The target's only tryptophan sits on a strand near an acidic loop and two helical stretches, which together form the site examined here. The target is a DUF2170 domain-containing protein from Gammaproteobacteria, possibly a single domain of it, and the binder is a nanobody. All structures are computed, and every ranking is a prediction of binding drawn from a modeled interface.

Target: MNTQDLAIRFSELNGYQGYDFDCQLIPGDTDVLQIVVSDFEELPVYISTTETQILCISYLWSEDEVEQAKRAEMMELMLEINIPMPLSAFSKIGDKYVIFGALMADSSFEDIVHEVITLAENSVEAISAMTDFLK

Starting nanobody: QVQLQESGGGLVQPGGSLRLSCAASGFTFSSYRMRWYRQAPGEEREFVAFILADSGITNYADSVKGRFTISRDNGKNTLYLQMNSLKPEDTAVYFCVAVDGFANKSWGQGTQVTVSS

This is the structural model for those sequences.
């Protein structure tokens, strides 16, 4: 299921578990689907697809926002949180710290929706948990 | 295009109060994380306050905790900073900052706050 198919499927949802979804395709070298989950509008989820996986990403902060004296402690904590945090993991893309989840390319739409909601919830908690490491 | 315009700065006596406003346009305000930064003469910009509106999460620099309150009104596309118990060391240019969904920052031009007797 590609990003265009997902956009159609998300637009056909009439609420899901108390959430609404706003979707926008972002054209580029690889198409990206932006999904805004209600109650988490400030932390959109970005979906990209390959032949092997569906990758869901939320962007948290940039390297220039990190208190450098605390950077090592922050990264250690991120690694420790990756195990108990459900369905998501911290990572970096260039100078951006992210939280992401990866699904098989043939995952059901219901599983993809659940991943998107979980990622949005986890991104809010990540911002809250890591605020003391940021400047 | 992101446009941020701060206002409400001025001269105030120590112990006084000011309320800063930041009018935002050119983007979906409710989808952006918002912050205040400040810069005193000859110093680097420093973080003041952060708000994640729909979840109610706020954070403050230690130097302003208990004295400053960040808030936003998404219906008016406006960010606020209520500054109470002002001290001379709060003298700075205050900047409104918007953070997009890719964690990129956009800065306002700033408003001057001067705390002096």
């Amino acid at each position: 299921m590609n990003t265009q198919d997902l956009a159609i499927r998300f637009s056909e949802l009439n609420g899901y578990q108390g959430y609404d979804f706003d979707c926008q395709l972002i054209p580029g070298d690889t198409d990206v689907l932006q999904i805004v989950v209600s109650d988490f509008e400030e932390l959109p989820v970005y979906i990209s697809t390959t032949e092997t996986q569906i990758l869901c990403i939320s962007y948290l902060w940039s390297e220039d926002e990190v208190e450098q004296a605390k950077r090592a402690e922050m990264m250690e904590l991120m690694l420790e949180i990756n195990i108990p945090m459900p369905l998501s993991a911290f990572s970096k893309i260039g100078d951006k710290y992210v939280i992401f989840g990866a699904l098989m390319a043939d995952s059901s739409f219901e599983d993809i929706v659940h991943e998107v909601i979980t990622l949005a919830e986890n991104s809010v908690e990540a911002i809250s948990a890591m605020t003391d490491f940021l400047k | 295009q992101v446009q941020l315009q701060e206002s409400g700065g001025g001269l105030v006596q120590p112990g006084g109060s000011l309320r800063l406003s930041c009018a935002a346009s050119g983007f979906t305000f409710s989808s952006y994380r918002m912050r205040w930064y400040r810069q005193a003469p000859g110093e680097e910009r420093e973080f003041v306050a952060f708000i994640l509106a729909d979840s109610g999460i706020t954070n403050y620099a230690d130097s302003v905790k208990g004295r400053f309150t960040i808030s936003r009104d998404n219906g008016k596309n406006t960010l606020y900073l209520q500054m109470n118990s002002l001290k001379p060391e709060d003298t700075a240019v205050y900047f409104c900052v918007a953070v997009d969904g890719f964690a990129n920052k956009s800065w306002g031009q700033g408003t001057q706050v001067t705390v002096s007797s």

Numbering runs sequentially along each chain, without an antibody scheme. Replacements are always in the binder, and each variant is built on the current lead and compared with it. The starting design has no reliable pose on the target.

## Variant 1: positions 31 and 103

Replacing Ser31 with Lys in CDR1 and Ala103 with Gln in CDR3 gives a variant that ranks far higher and becomes the current lead. A defined pose appears. Lys31 forms a salt bridge with target Asp22 and rests against Val36. Gln103 lies along target Tyr59, Leu60, Trp61 and Lys96, with backbone hydrogen bonds to Ser62 and Lys96. Both longer side chains plausibly provide anchors, but their contributions cannot be separated.

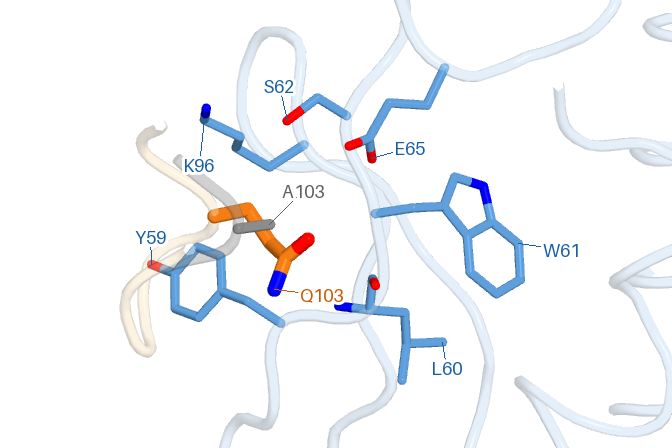
Ala103 to Gln near target Tyr59, Leu60, Trp61 and Lys96, with the old side chain gray, the new one orange and target residues blue. These views use one predicted model apiece and draw its polar contacts as dashes; the text follows the consensus of the predictions, so the two can differ.

## Variant 2: positions 33 and 103

With Arg33 to Lys in CDR1 and Gln103 to Ala, the design ranks far lower. No dependable pose remains. In the lead, Arg33 hydrogen bonds to the backbone of target Glu42, Tyr59 and Leu60. Lysine keeps the charge but lacks arginine's spread of donors, while alanine gives up Gln103's packing. Either loss could be responsible.

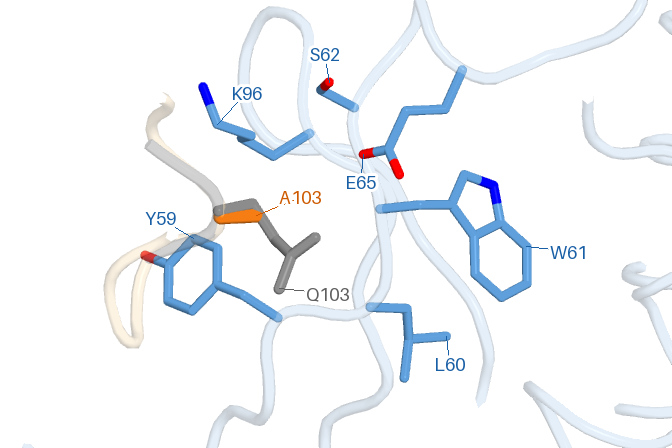
Gln103 to Ala beside target Tyr59, Leu60, Trp61 and Lys96.

## Variant 3: positions 55 and 57

Ser55 to Phe and Ile57 to Val, both in CDR2, rank lower together. Phe55 keeps the contact with target Val124 and adds Phe40, and Val57 still meets Ser128. However, binder Ala53 and Asp54 lose their hydrogen bonds to target Glu42 and Glu41, and Asp54 leaves Asp39. The added packing may come at the cost of the fit against the acidic loop.

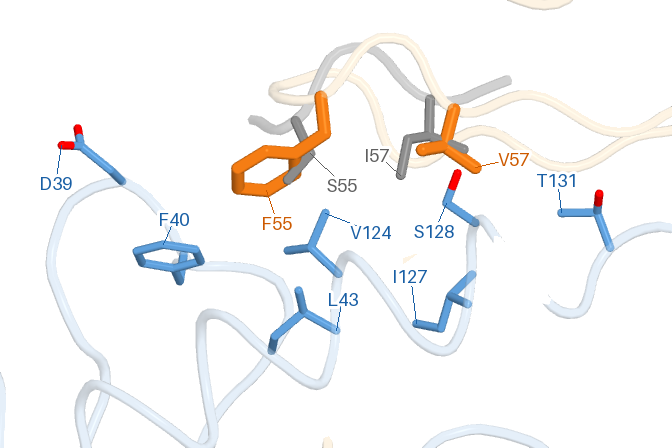
Ser55 to Phe and Ile57 to Val near target Phe40, Val124 and Ser128.

## Variant 4: position 104

Asn104 to Leu in CDR3 ranks far lower. Asn104 only grazes target Lys96, yet the variant has no trustworthy pose. So faint a contact does not explain the result, though leucine may suit these charged surroundings poorly.

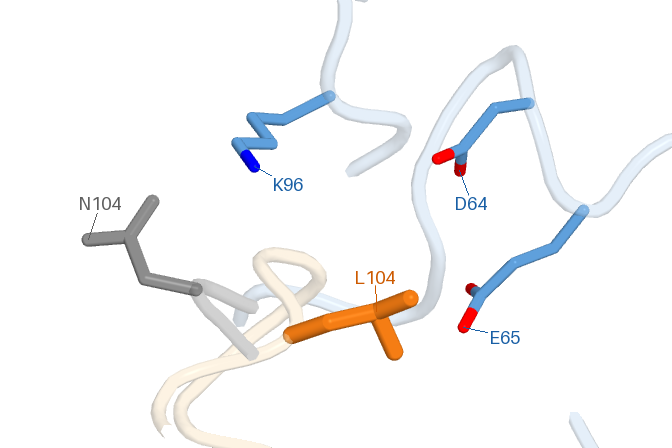
Asn104 to Leu, overlaid on the earlier pose, near target Asp64, Glu65 and Lys96.

## Variant 5: positions 52 and 102

The variant carrying Leu52 to His in CDR2 and Phe102 to Leu in CDR3 ranks far lower. Its placement becomes uncertain. Leu52 normally nestles against target Glu42, Leu43 and Ile127, and Phe102 against Ile26, Tyr46 and Tyr59. A polar ring at the first patch or a smaller side chain at the second could spoil the hydrophobic fit.

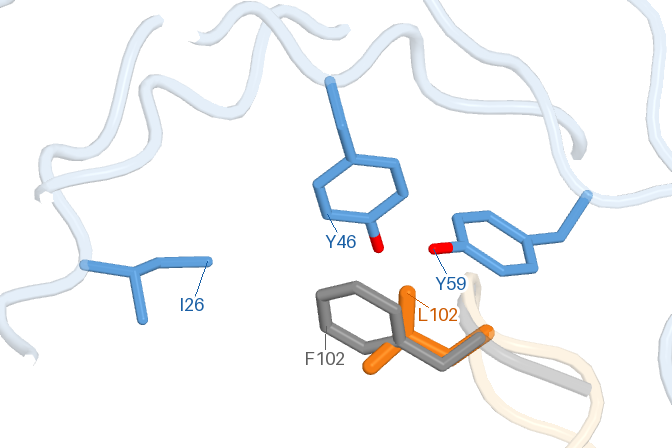
Phe102 to Leu beside target Ile26, Tyr46 and Tyr59.

## Variant 6: positions 59 and 105

Pairing Asn59 to Val in CDR2 with Lys105 to Asn in CDR3 ranks far lower, with no settled pose. Binder Asn59 merely brushes target Thr131, whereas Lys105 forms salt bridges with target Asp64 and Glu65. The lost charge is the likelier cause, although it is not tested alone.

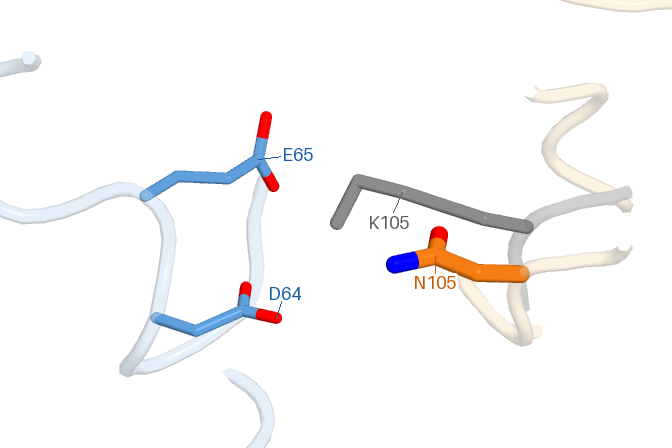
Lys105 to Asn facing target Asp64 and Glu65.

## Variant 7: positions 30 and 32

Ser30 to Gly and Tyr32 to Leu in CDR1 leave the ranking about level, and neither is kept. Before and after, position 30 only skims target Glu41 and Glu42, and position 32 skims Glu42. Binder Arg33 gains packing with target Leu43 and binder Asp54 a backbone hydrogen bond to Glu42, without evident benefit. The original side chains seem to contribute little.

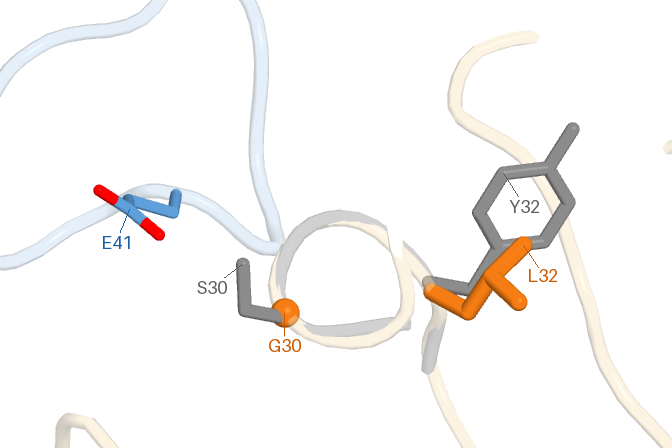
Ser30 to Gly and Tyr32 to Leu near target Glu41.

## Variant 8: positions 59 and 101

Asn59 to Leu, combined with Gly101 to Met in CDR3, ranks far lower. The pose is no longer reliable. In the lead, Asn59 has little contact, and Gly101 lies just within reach of target Pro44, Tyr46 and Tyr59. Methionine may not fit there, but the loss of polar Asn59 could also matter.

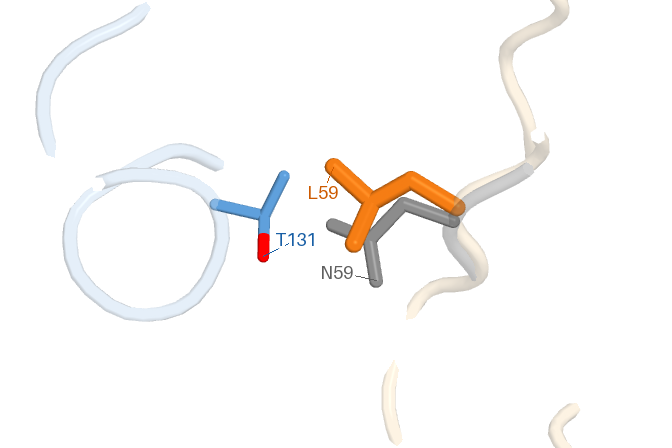
Asn59 to Leu, overlaid on the earlier pose, beside target Thr131.

## Variant 9: positions 31 and 33

Changing Lys31 to His and Arg33 to Leu yields a design that ranks far lower and has no clear placement. Mostly neutral histidine is a weak substitute in the salt bridge to target Asp22, and leucine's side chain cannot make Arg33's hydrogen bonds. CDR1 also loses positive charge facing an acidic surface.

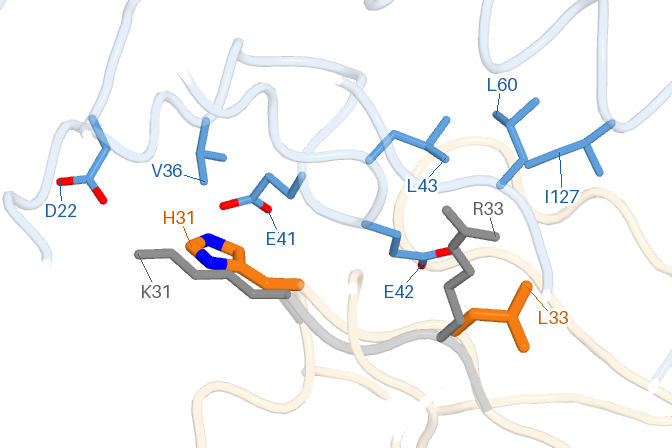
Lys31 to His and Arg33 to Leu, overlaid on the earlier pose, near target Asp22, Val36, Glu42 and Leu60.

## Variant 10: positions 33 and 102

Arg33 to Ile with Phe102 to Gly ranks far lower. No convincing pose is found. Isoleucine offers no side-chain donors to the target backbone, and glycine strips away the ring that meets target Ile26, Tyr46 and Tyr59. Either could undo the interface.

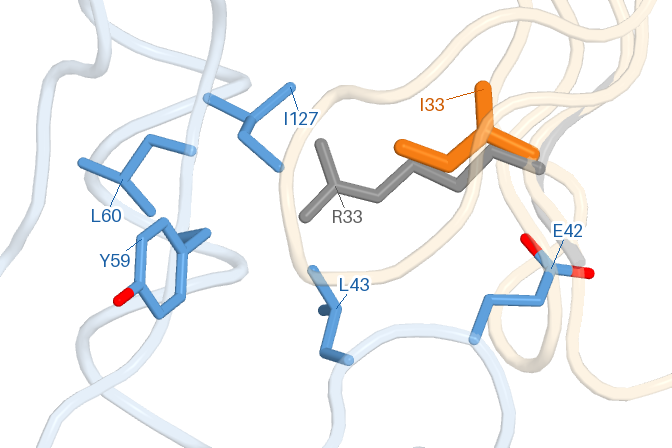
Arg33 to Ile, overlaid on the earlier pose, near target Glu42, Tyr59 and Leu60.

## Variant 11: positions 33 and 55

When Arg33 to Leu accompanies Ser55 to Gln, the variant ranks far lower and cannot be placed reliably. Ser55 packs against target Val124, and the pose survived the bulkier Phe55 earlier. Suspicion therefore falls on losing Arg33's hydrogen bonds, although Arg33 is never replaced alone.

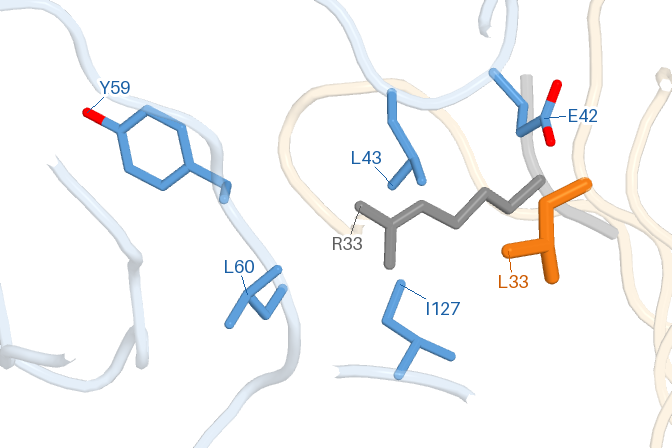
Arg33 to Leu beside target Glu42, Tyr59 and Leu60.

## Variant 12: position 50

On its own, Phe50 to Tyr in CDR2 ranks far lower. Phe50 rests on target Ile127, and adding just a hydroxyl leaves no secure pose. The spot may have neither room nor a partner for a polar group.

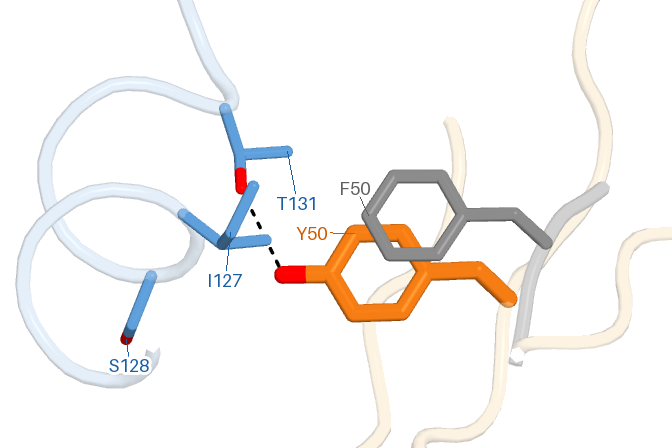
Phe50 to Tyr near target Ile127, Ser128 and Thr131.

## Variant 13: position 101

Gly101 to Tyr ranks far lower, without a dependable pose. As with methionine earlier, a large side chain probably crowds target Pro44, Tyr46 and Tyr59, or CDR3 needs glycine's backbone freedom. This time the effect belongs to position 101 alone.

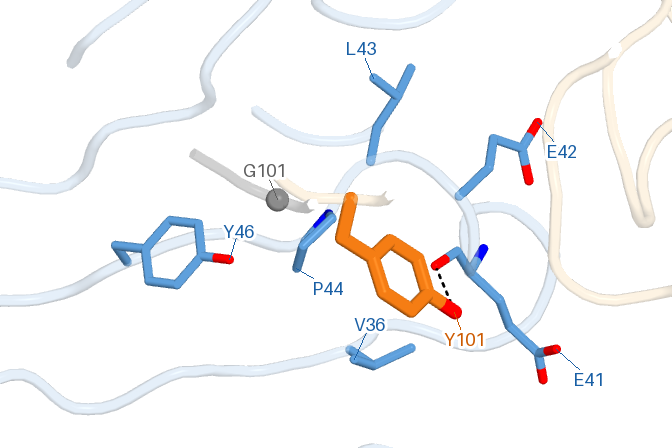
Gly101 to Tyr near target Leu43, Pro44 and Tyr46.

## Variant 14: positions 30 and 55

With Ser30 to Arg and Ser55 to Arg, the design ranks higher and takes over as the current lead. Arg30 turns a glancing contact into packing and a salt bridge with target Glu41. Arg55 packs against target Phe40 and Val124, as Phe55 did, so that contact alone is unlikely to explain the gain. Added positive charge may, though neither arginine is isolated.

Elsewhere, binder Asn59 gains a hydrogen bond to the backbone of target Leu134, and Arg33 trades its hydrogen bond to target Glu42 for packing. Binder Lys31 and Asp54 lose their packing with target Val36 and Asp39, respectively.

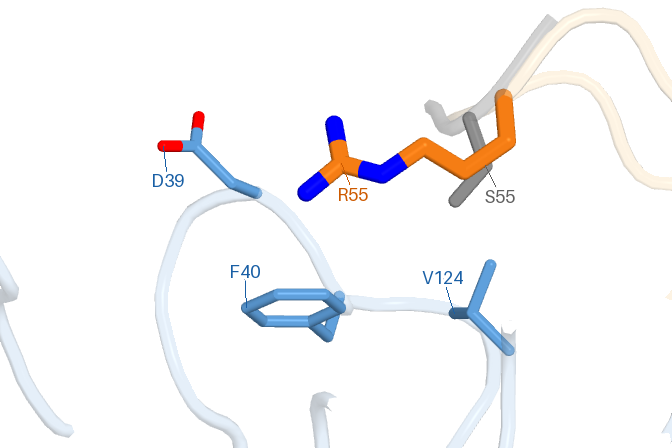
Ser55 to Arg beside target Asp39, Phe40 and Val124.

## Variant 15: position 50

Phe50 to Pro ranks far lower. In the current lead Phe50 only lightly touches target Ile127 and Thr131, and proline makes no lasting contact. Binder Arg35 loses its packing with target Glu65 and its hydrogen bond to the Lys135 backbone. New contacts from binder Lys31, Asn59 and Asn104 do not compensate. Together with the tyrosine result, this suggests that Phe50 helps shape the binding face.

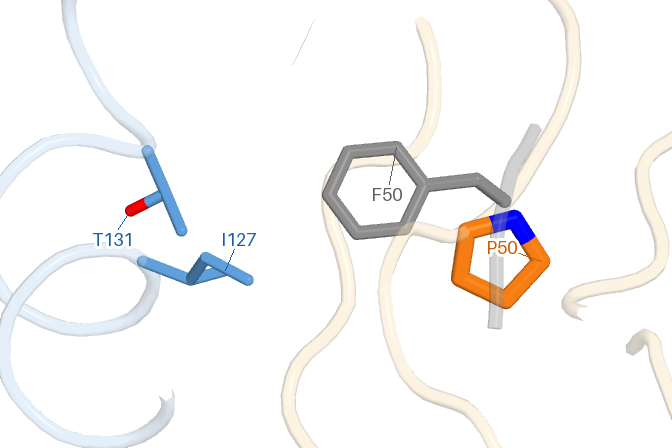
Phe50 to Pro near target Ile127 and Thr131.

## Variant 16: position 54

Asp54 to Ser in CDR2 ranks higher and is kept. Asp54 hydrogen bonds to the backbone of target Glu41 but holds a negative charge close to Glu41 and Glu42. Neutral serine presumably relieves that repulsion. It hydrogen bonds to target Glu42 and the Asp39 backbone, and packs against Val124. Binder Arg55 now forms a salt bridge with target Glu125, and Lys31 regains its contact with target Val36.

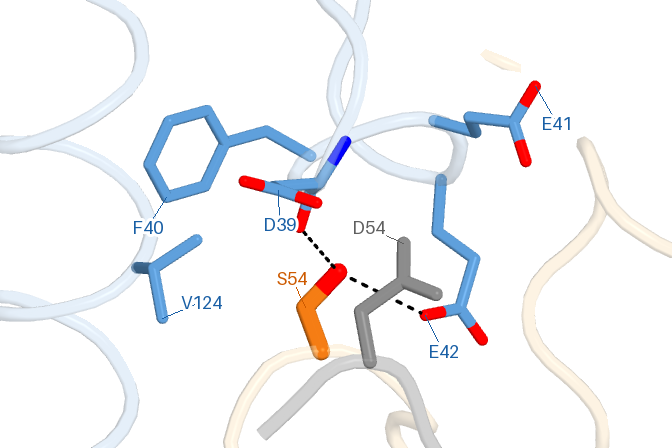
Asp54 to Ser among target Asp39, Glu41, Glu42 and Val124.

## What the predictions favor

The best design overall carries Arg30, Lys31, Ser54, Arg55 and Gln103. It ranks far higher than the start, with a confidently predicted interface.

Final nanobody: QVQLQESGGGLVQPGGSLRLSCAASGFTFRKYRMRWYRQAPGEEREFVAFILASRGITNYADSVKGRFTISRDNGKNTLYLQMNSLKPEDTAVYFCVAVDGFQNKSWGQGTQVTVSS

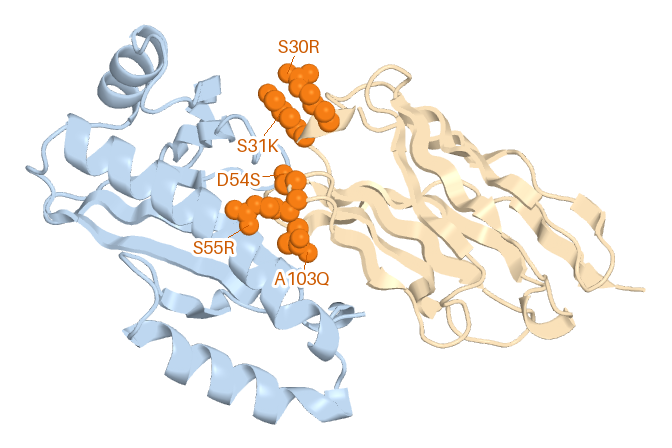
The final complex, with the target pale blue, the binder pale orange and side chains that differ from the start as orange spheres.

The predictions favor long, positive side chains facing the target's acids. Binder Arg30 pairs with target Glu41, Lys31 with Asp22, Arg35 with Glu65, Arg55 with Glu125, framework Arg72 with Glu42, and Lys105 with Asp64 and Glu65.

They also favor precise polar contacts: binder Arg33 to the backbone of target Tyr59 and Leu60, a small neutral Ser54 against the acidic loop, and Gln103 along the strand bearing target Trp61. Hydrophobic packing comes from binder Leu52 against target Leu43 and Ile127, and Phe102 against target Ile26, Tyr46 and Tyr59. Support for most of these comes from modeled contacts or paired replacements.

The clearest things to avoid in the binder, each tested alone, are aspartate at 54, tyrosine or proline at 50, tyrosine in place of Gly101, and leucine at 104. Light contact with the target does not mean that a position is free to change.